The starting design is a nanobody of 119 residues, modelled against a RelE/ParE family toxin from a type II toxin-antitoxin system of Bacteroidota.

Target sequence: MALKIEWTANAIEDYKQVVDYLLKEWPLKVAADFVNNLEERVDNLNSFPNIGMASLKDPSIRSIVITKHNKLYYRNSPGKIEILGIFDTRQSPGKNKYD

Starting nanobody: QVQLAETGGGLVQPGGARTLSCAASESISSLILMGWYRQAPGKPRELVAEIFSNGSTSYGDSLKGRFTISRDNAANTVNLQMNNLAPEDTALYYCNAWGIEDGIGYDYWGQGTQVTVSS

Modelled complex:
Amino acid sequence: MALKIEWTANAIEDYKQVVDYLLKEWPLKVAADFVNNLEERVDNLNSFPNIGMASLKDPSIRSIVITKHNKLYYRNSPGKIEILGIFDTRQSPGKNKYD
Amino acid sequence: QVQLAETGGGLVQPGGARTLSCAASESISSLILMGWYRQAPGKPRELVAEIFSNGSTSYGDSLKGRFTISRDNAANTVNLQMNNLAPEDTALYYCNAWGIEDGIGYDYWGQGTQVTVSS
């Protein structure tokens, strides 16, 4: 049965904030590359739902690297992948509620 | 400028179903997110559903399981299937799209279509 990929509202907001940041601070191509790369990597989760690194705090939560500075966190559940958020890896570890 | 046009609103009985459709004036493949928000009288506008160009979705917390969003790139529309409707679903439903316009992230809004659930 094909997996359903769903985003939390927080994850959508994180995504928009990253795109807005890239558009403000970097050339348009950088933002466009992020959009395309993220879409491709999220699509790959449908085929490879366990490819991400499992969280020690909650093994149902996994992360994948999107850019040098961003990880996408998701939960692999029966019948669906839930995108939980995008976290900037340069932030303090205490701010990362998934690891 | 992208213009969005909603269709499919109207009066529906409790327990009934309805499909809303949103047509865009430009190709929806160039829009990153499309979806639906709703606003009931006296309440703030709330997310109903969003869909990425790749088909992944997001749903409002109270709406999961009854509503399904889909994207039809050939028809250049985004559709919302609403099932098992109840009076609390009565609202003005707005199509929304988010994309990049002139180097910034930009929201586009339709005029809204009324869905009224009453016996």
């Amino acid at each position: 049965m094909a997996l359903k990929i769903e985003w939390t509202a927080n994850a959508i907001e994180d995504y928009k904030q990253v795109v807005d940041y890239l558009l403000k601070e970097w050339p348009l191509k950088v933002a466009a590359d992020f959009v395309n790369n993220l879409e491709e990597r999220v699509d790959n989760l449908n085929s490879f739902p366990n490819i991400g690194m499992a969280s020690l705090k909650d093994p149902s939560i996994r992360s994948i690297v999107i850019t040098k500075h961003n990880k996408l966190y998701y939960r692999n559940s029966p019948g669906k992948i839930e995108i939980l958020g995008i976290f900037d890896t340069r932030q303090s570890p205490g701010k990362n509620k998934y690891d | 400028q992208v213009q969005l046009a909603e269709t499919g609103g109207g009066l529906v009985q409790p327990g009934g179903a309805r499909t809303l459709s949103c047509a865009a004036s430009e190709s929806i493949s160039s829009l990153i997110l499309m979806g639906w928000y709703r606003q009931a009288p006296g309440k703030p506008r709330e997310l109903v559903a969003e869909i990425f160009s790749n088909g992944s979705t997001s749903y409002g917390d109270s709406l999961k399981g009854r509503f399904t969003i889909s994207r039809d790139n050939a028809a250049n529309t985004v559709n919302l299937q609403m099932n098992n409707l109840a009076p609390e679903d009565t609202a003005l439903y707005y199509c929304n799209a988010w994309g990049i316009e002139d180097g910034i992230g930009y929201d586009y809004w339709g005029q809204g279509t009324q869905v009224t659930v009453s016996s």

Residues are numbered sequentially along each chain, not by an antibody scheme. All structures and binding changes described here are computed, and none has been measured in the lab.

The nanobody's CDR2 lies along a target strand, where Thr57 pairs backbone to backbone with target Ile5 and Trp7, and Ser56 and Ser58 also hydrogen-bond to that tryptophan. Phe52 rests against target Trp7, Ile12 and Tyr15, while Ser53 and Asn54 hydrogen-bond to target Glu39 and Asp43, respectively. In CDR1, Ile32 meets target Tyr15 and Val35, and Leu33 meets target Ile12. In CDR3, Trp98 covers target Tyr15, Lys16 and Val19 on a helix, and Ile100 reaches target Leu23. Framework Lys64 forms a salt bridge with target Glu6.

Each variant is made from the running best, initially this design, and compared with it.

With Leu33 to Trp, predicted binding drops sharply. The leucine sits against target Ile12, but the variant cannot be placed on the target with confidence, so its contacts are unknown. The much larger indole ring may simply not fit beside the helix.

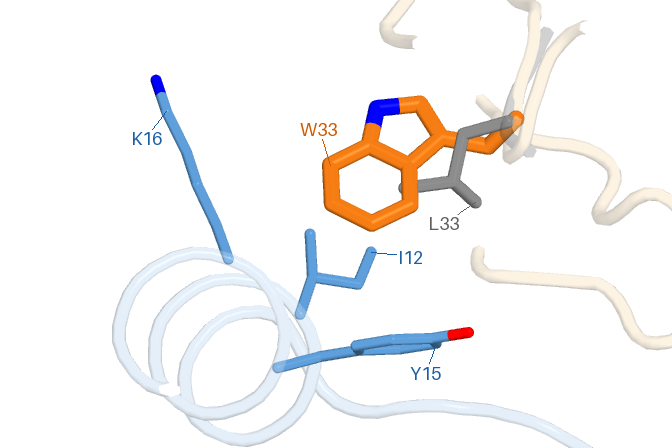
Leu33 to Trp near target Ile12, Tyr15 and Lys16, with the old side chain gray, the new one orange and target residues blue, as in all close-ups. The close-ups each come from a single predicted structure, whose polar contacts are dashed; some don't hold up in repeat predictions, and the text doesn't count them.

The computed change for Asn54 to Asp is a large decrease in binding. The neutral asparagine touches target Glu39 and hydrogen-bonds to target Asp43, whereas the aspartate variant has no reliable modelled position. A negative charge beside two target carboxylates would probably be repelled.

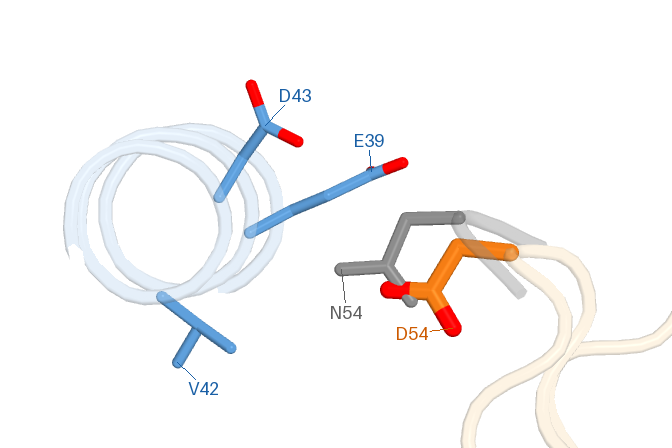
Asn54 to Asp, with target Glu39, Val42 and Asp43.

For the Gly103 to Ser variant, the predicted strength of binding holds about steady. This CDR3 glycine only grazes target Leu23, and serine merely brushes target Leu23 and Leu28. A small polar group has little to offer these leucines, and the starting design stays the running best.

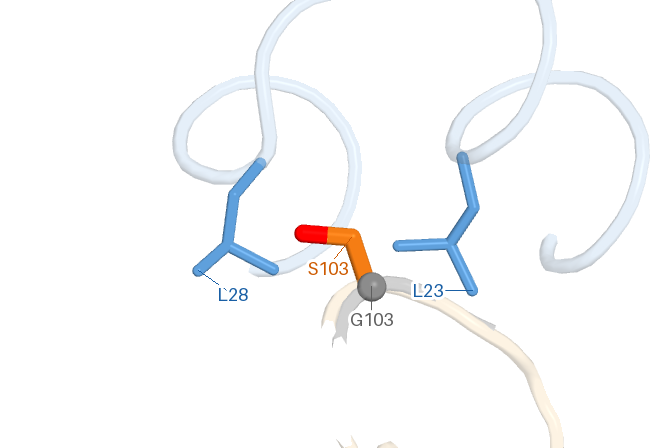
Gly103 to Ser, with target Leu23 and Leu28.

Under Ser53 to Arg, the interface is expected to become stronger. Serine offers one hydrogen bond to target Glu39. Arginine lies along that glutamate, forms a salt bridge with it and hydrogen-bonds to target Asn36, although the nanobody's Asn54 loses its contact with the glutamate. A long, positive side chain seems well matched to this acidic stretch of helix, and the variant becomes the running best.

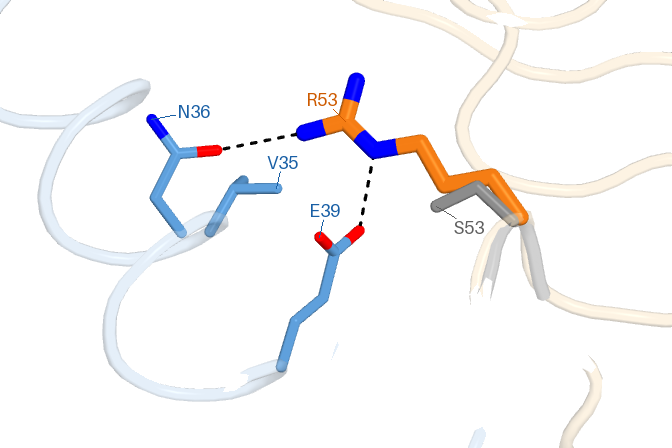
Ser53 to Arg, with target Val35, Asn36 and Glu39.

Together, Leu33 to Lys, Arg53 to Tyr and Thr57 to Asn are predicted to make the nanobody bind far worse. No dependable arrangement of the complex emerges. Lysine brings charge to a site that faces hydrophobic target Ile12, tyrosine cannot form a salt bridge with target Glu39, and asparagine alters a residue paired with the target strand. Their separate effects cannot be told apart.

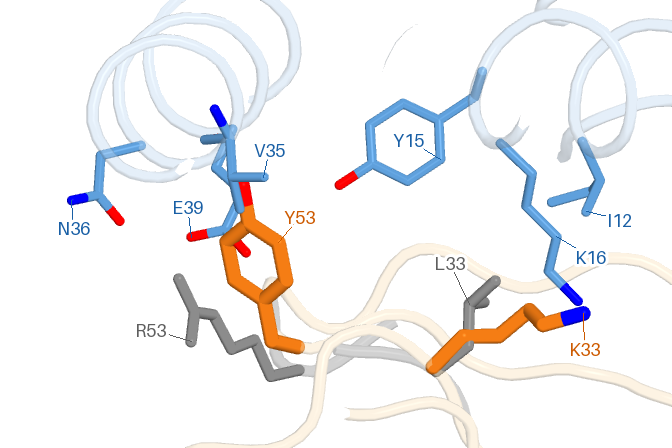
Arg53 to Tyr and Leu33 to Lys, laid onto the earlier design's pose, with target Ile12, Tyr15, Lys16, Val35, Asn36 and Glu39.

Given Gly103 to Leu, modelled binding stays roughly level. Glycine skims target Leu23 and Leu28, and the new leucine finds no lasting partner. Elsewhere, the nanobody's Glu50 gains a salt bridge with target Lys16, while Ile32 loses target Tyr15 and Ile100 loses target Leu23. These shifts may offset one another, and the substitution is not kept.

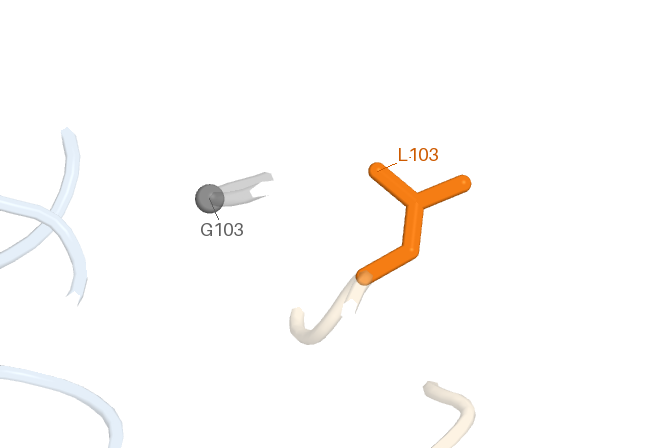
Gly103 to Leu, with the old binder laid onto the new pose and no target residue close enough to draw.

For Ile32 to Leu, the prediction is an increase in binding. Isoleucine touches target Tyr15 and Val35. Leucine keeps only the valine, and the nanobody's neighboring Leu33 picks up the tyrosine. Moving the side chain's branch point may let CDR1 settle more comfortably on this hydrophobic surface. This variant, carrying Leu32 and Arg53, is the new running best.

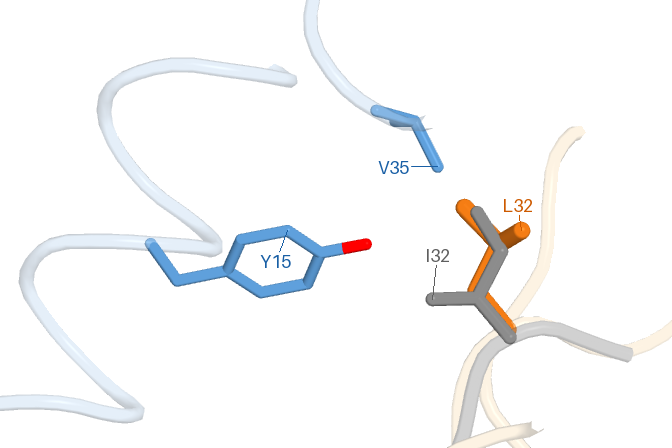
Ile32 to Leu, with target Tyr15 and Val35.

In the Thr57 to Trp variant, computed binding strength shrinks greatly. The backbone hydrogen bonds to target Ile5 and Trp7 survive, the ring adds contacts with target Lys4 and Glu6, and the nanobody's Lys64 regains its salt bridge to that glutamate. The contacts do not explain the loss, though threonine's preference for strand geometry could matter.

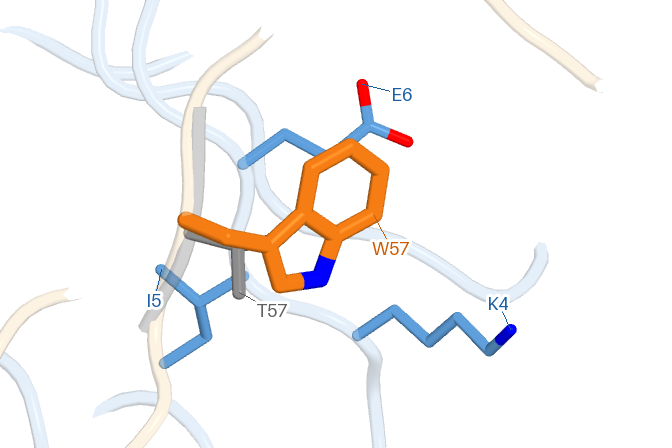
Thr57 to Trp, with target Lys4, Ile5 and Glu6.

Under Gly105 to Thr, the modelled interface becomes neither clearly stronger nor weaker. Where glycine hardly reaches target Asp20 and Leu23, threonine hydrogen-bonds to the aspartate, and the nanobody's Ile100 gains contact with target Val19. A bond at the rim may do little more than replace one to water. The running best is unchanged.

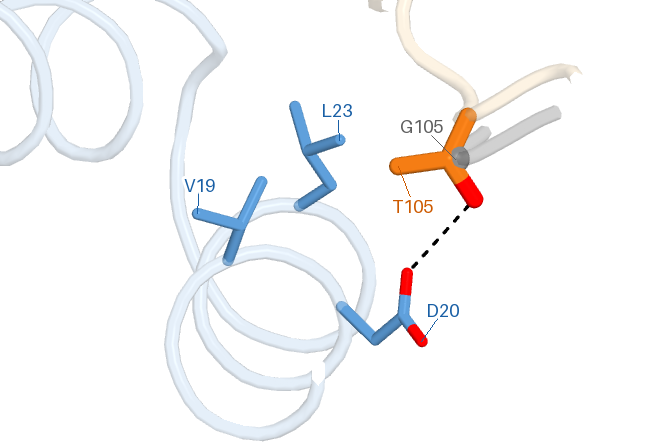
Gly105 to Thr, with target Val19, Asp20 and Leu23.

Ser58 to Arg is expected to make the nanobody bind the target worse. Serine nestles against target Trp7 and Ile12 and hydrogen-bonds to the tryptophan's backbone. Arginine touches both and adds target Ala9, but gives up that bond, while the nanobody's Leu33 loses target Ile12 and Tyr15. The site seems to suit a short hydroxyl better than a long, charged chain.

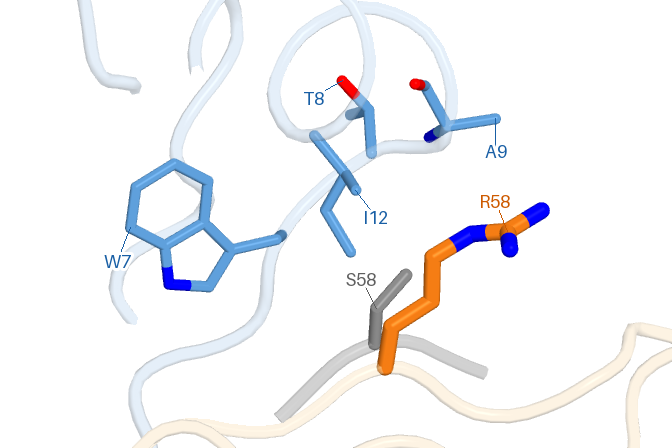
Ser58 to Arg, with target Trp7, Thr8, Ala9 and Ile12.

With Trp98 to Arg, predicted binding falls steeply. Tryptophan spreads across target Tyr15, Lys16 and Val19. Arginine retains only the lysine, placing like charges close together, and the nanobody's Leu33 loses target Ile12. A new salt bridge from the arginine to target Asp20 and a hydrogen bond from nanobody Tyr37 to target Lys16 apparently cannot replace the broad aromatic cover.

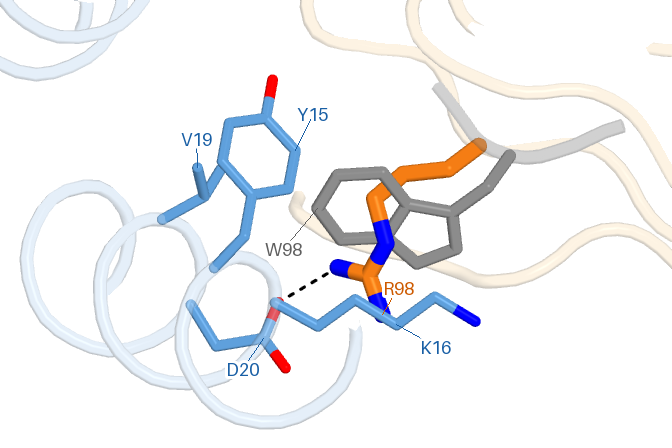
Trp98 to Arg, with target Tyr15, Lys16, Val19 and Asp20.

The computed change in binding for Ile104 to Tyr is essentially none. Both side chains make only glancing contact with target Leu23, so this CDR3 position probably lies too far out for a ring to help. Isoleucine stays.

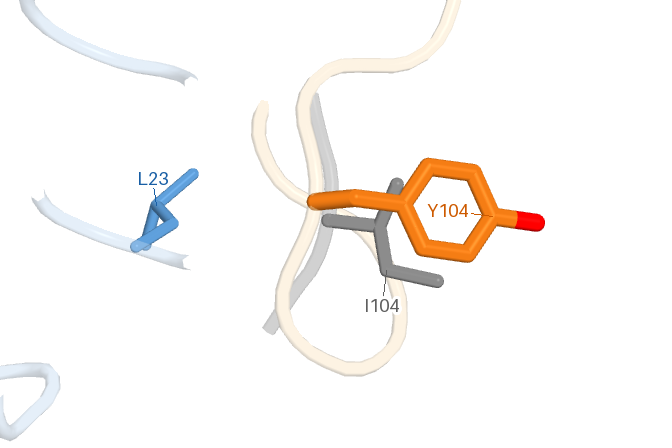
Ile104 to Tyr, with target Leu23.

For the Phe52 to Asn variant, the expected strength of binding shrinks drastically. Phenylalanine fits against target Trp7, Ile12 and Tyr15, while asparagine scarcely reaches the first two. The nanobody's Trp98 also loses target Tyr15. The small polar amide likely leaves a gap in the hydrophobic center of the interface.

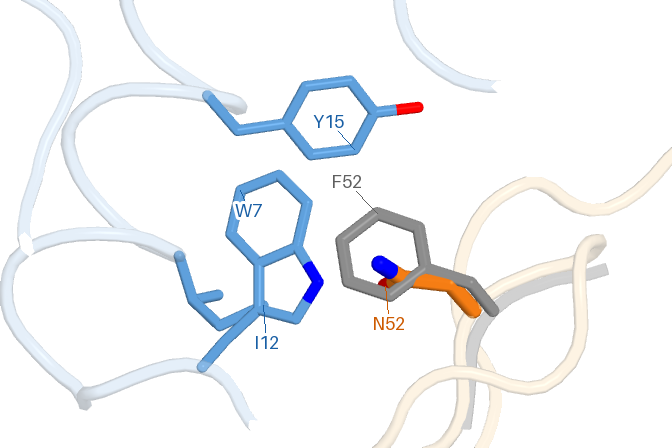
Phe52 to Asn, with target Trp7, Ile12 and Tyr15.

Under Ser58 to Lys, the interface is predicted to become much weaker. Lysine stretches along target Trp7, Thr8, Ala9 and Ile12 but, like arginine, lacks serine's bond to the target backbone. The nanobody's Arg53 and Asn54 gain contact with target Glu39, yet Leu33 loses target Ile12 and Trp98 loses target Tyr15. Both long substitutions at this site appear to disturb nearby hydrophobic packing.

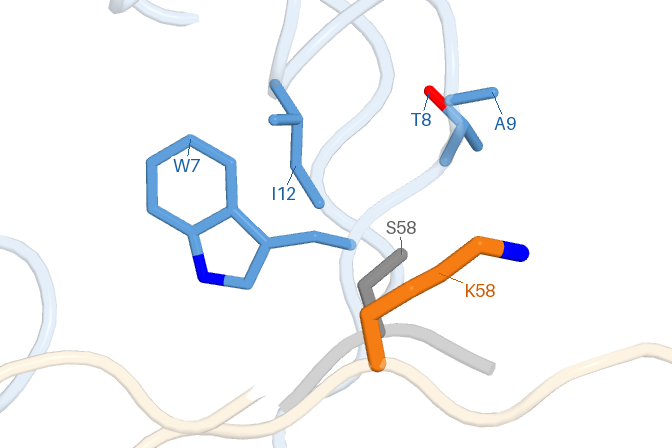
Ser58 to Lys, with target Trp7, Thr8, Ala9 and Ile12.

Together, Asn54 to Gly, Gly105 to Ser and Tyr106 to Arg are predicted to make the nanobody bind better. Gly54 trades asparagine's contacts with target Asp43 for a backbone hydrogen bond to target Glu39. Ser105 hydrogen-bonds to target Asp20, and the nanobody's Ile100 gains target Val19. Position 106 has no stable target contact before or after. Thr105 makes the same contacts as Ser105 without a predicted gain, which hints that the benefit lies elsewhere, but no substitution can be credited alone. All three enter the running best.

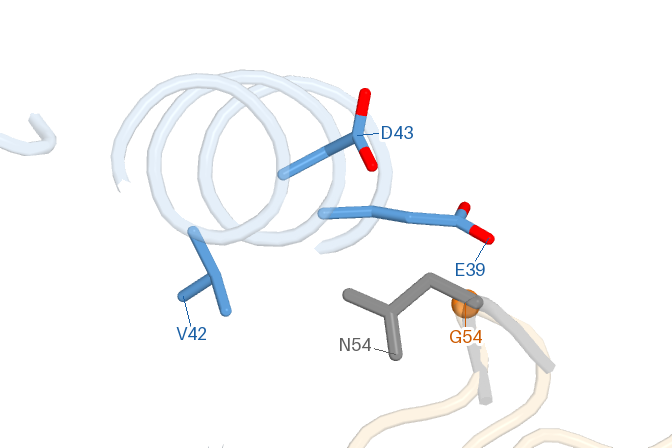
Asn54 to Gly, with target Glu39, Val42 and Asp43.

Given Leu33 to Gln, modelled binding drops. In the running best, leucine only lightly touches target Ile12 and Lys16. Glutamine hydrogen-bonds to the lysine, but the nanobody's Gly54 loses its bond to target Glu39 and Ile100 loses target Val19. The new polar contact may shift the nanobody at the expense of others, and leucine stays.

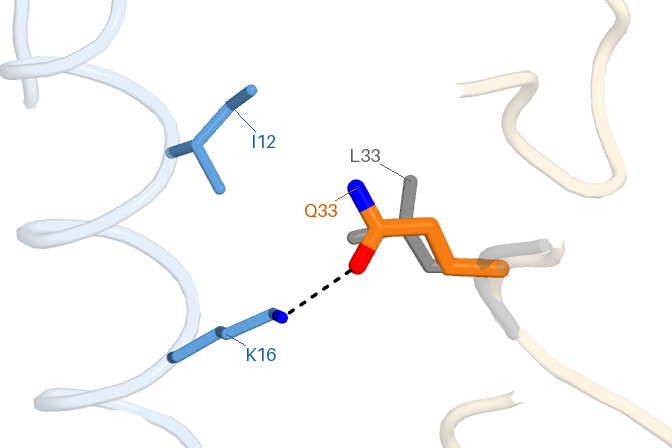
Leu33 to Gln, with target Ile12 and Lys16.

The best design overall carries Ile32 to Leu, Ser53 to Arg, Asn54 to Gly, Gly105 to Ser and Tyr106 to Arg. It is predicted to bind far better than the starting nanobody, with a confidently modelled interface.

Final nanobody: QVQLAETGGGLVQPGGARTLSCAASESISSLLLMGWYRQAPGKPRELVAEIFRGGSTSYGDSLKGRFTISRDNAANTVNLQMNNLAPEDTALYYCNAWGIEDGISRDYWGQGTQVTVSS

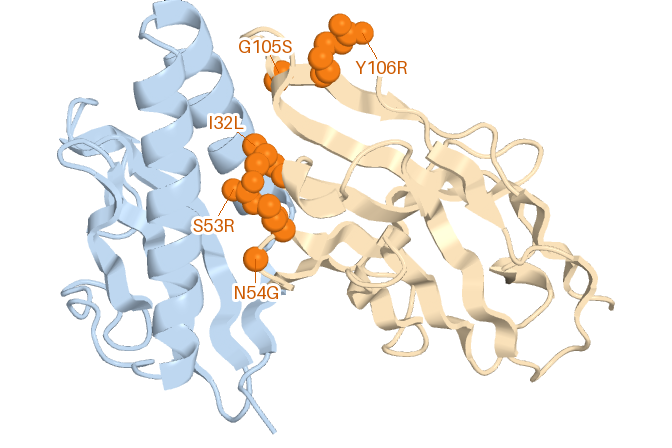
The whole final complex, with the target pale blue, the binder pale orange and side chains that differ from the start as orange spheres.

Against this target, the predictions favor an aromatic core, with Phe52 on target Trp7, Ile12 and Tyr15, and Trp98 on target Tyr15, Lys16 and Val19. Medium-sized aliphatic residues flank it: Leu32 on target Val35, Leu33 near target Ile12, and Ile100 on target Val19 and Leu23. Along the target strand, they favor keeping the short hydroxyl-bearing Ser56, Thr57 and Ser58. Facing target Asn36 and Glu39, they favor arginine at nanobody position 53, with a neutral residue at 54. Substitutions at nanobody positions 103 to 105 make little predicted difference on their own.

The predictions argue against an acid at nanobody position 54, tryptophan at 33 or 57, glutamine at 33, long positive side chains at 58, and polar replacements for the two core aromatics. In these models, an extra hydrogen bond or salt bridge does not pay when it costs hydrophobic packing.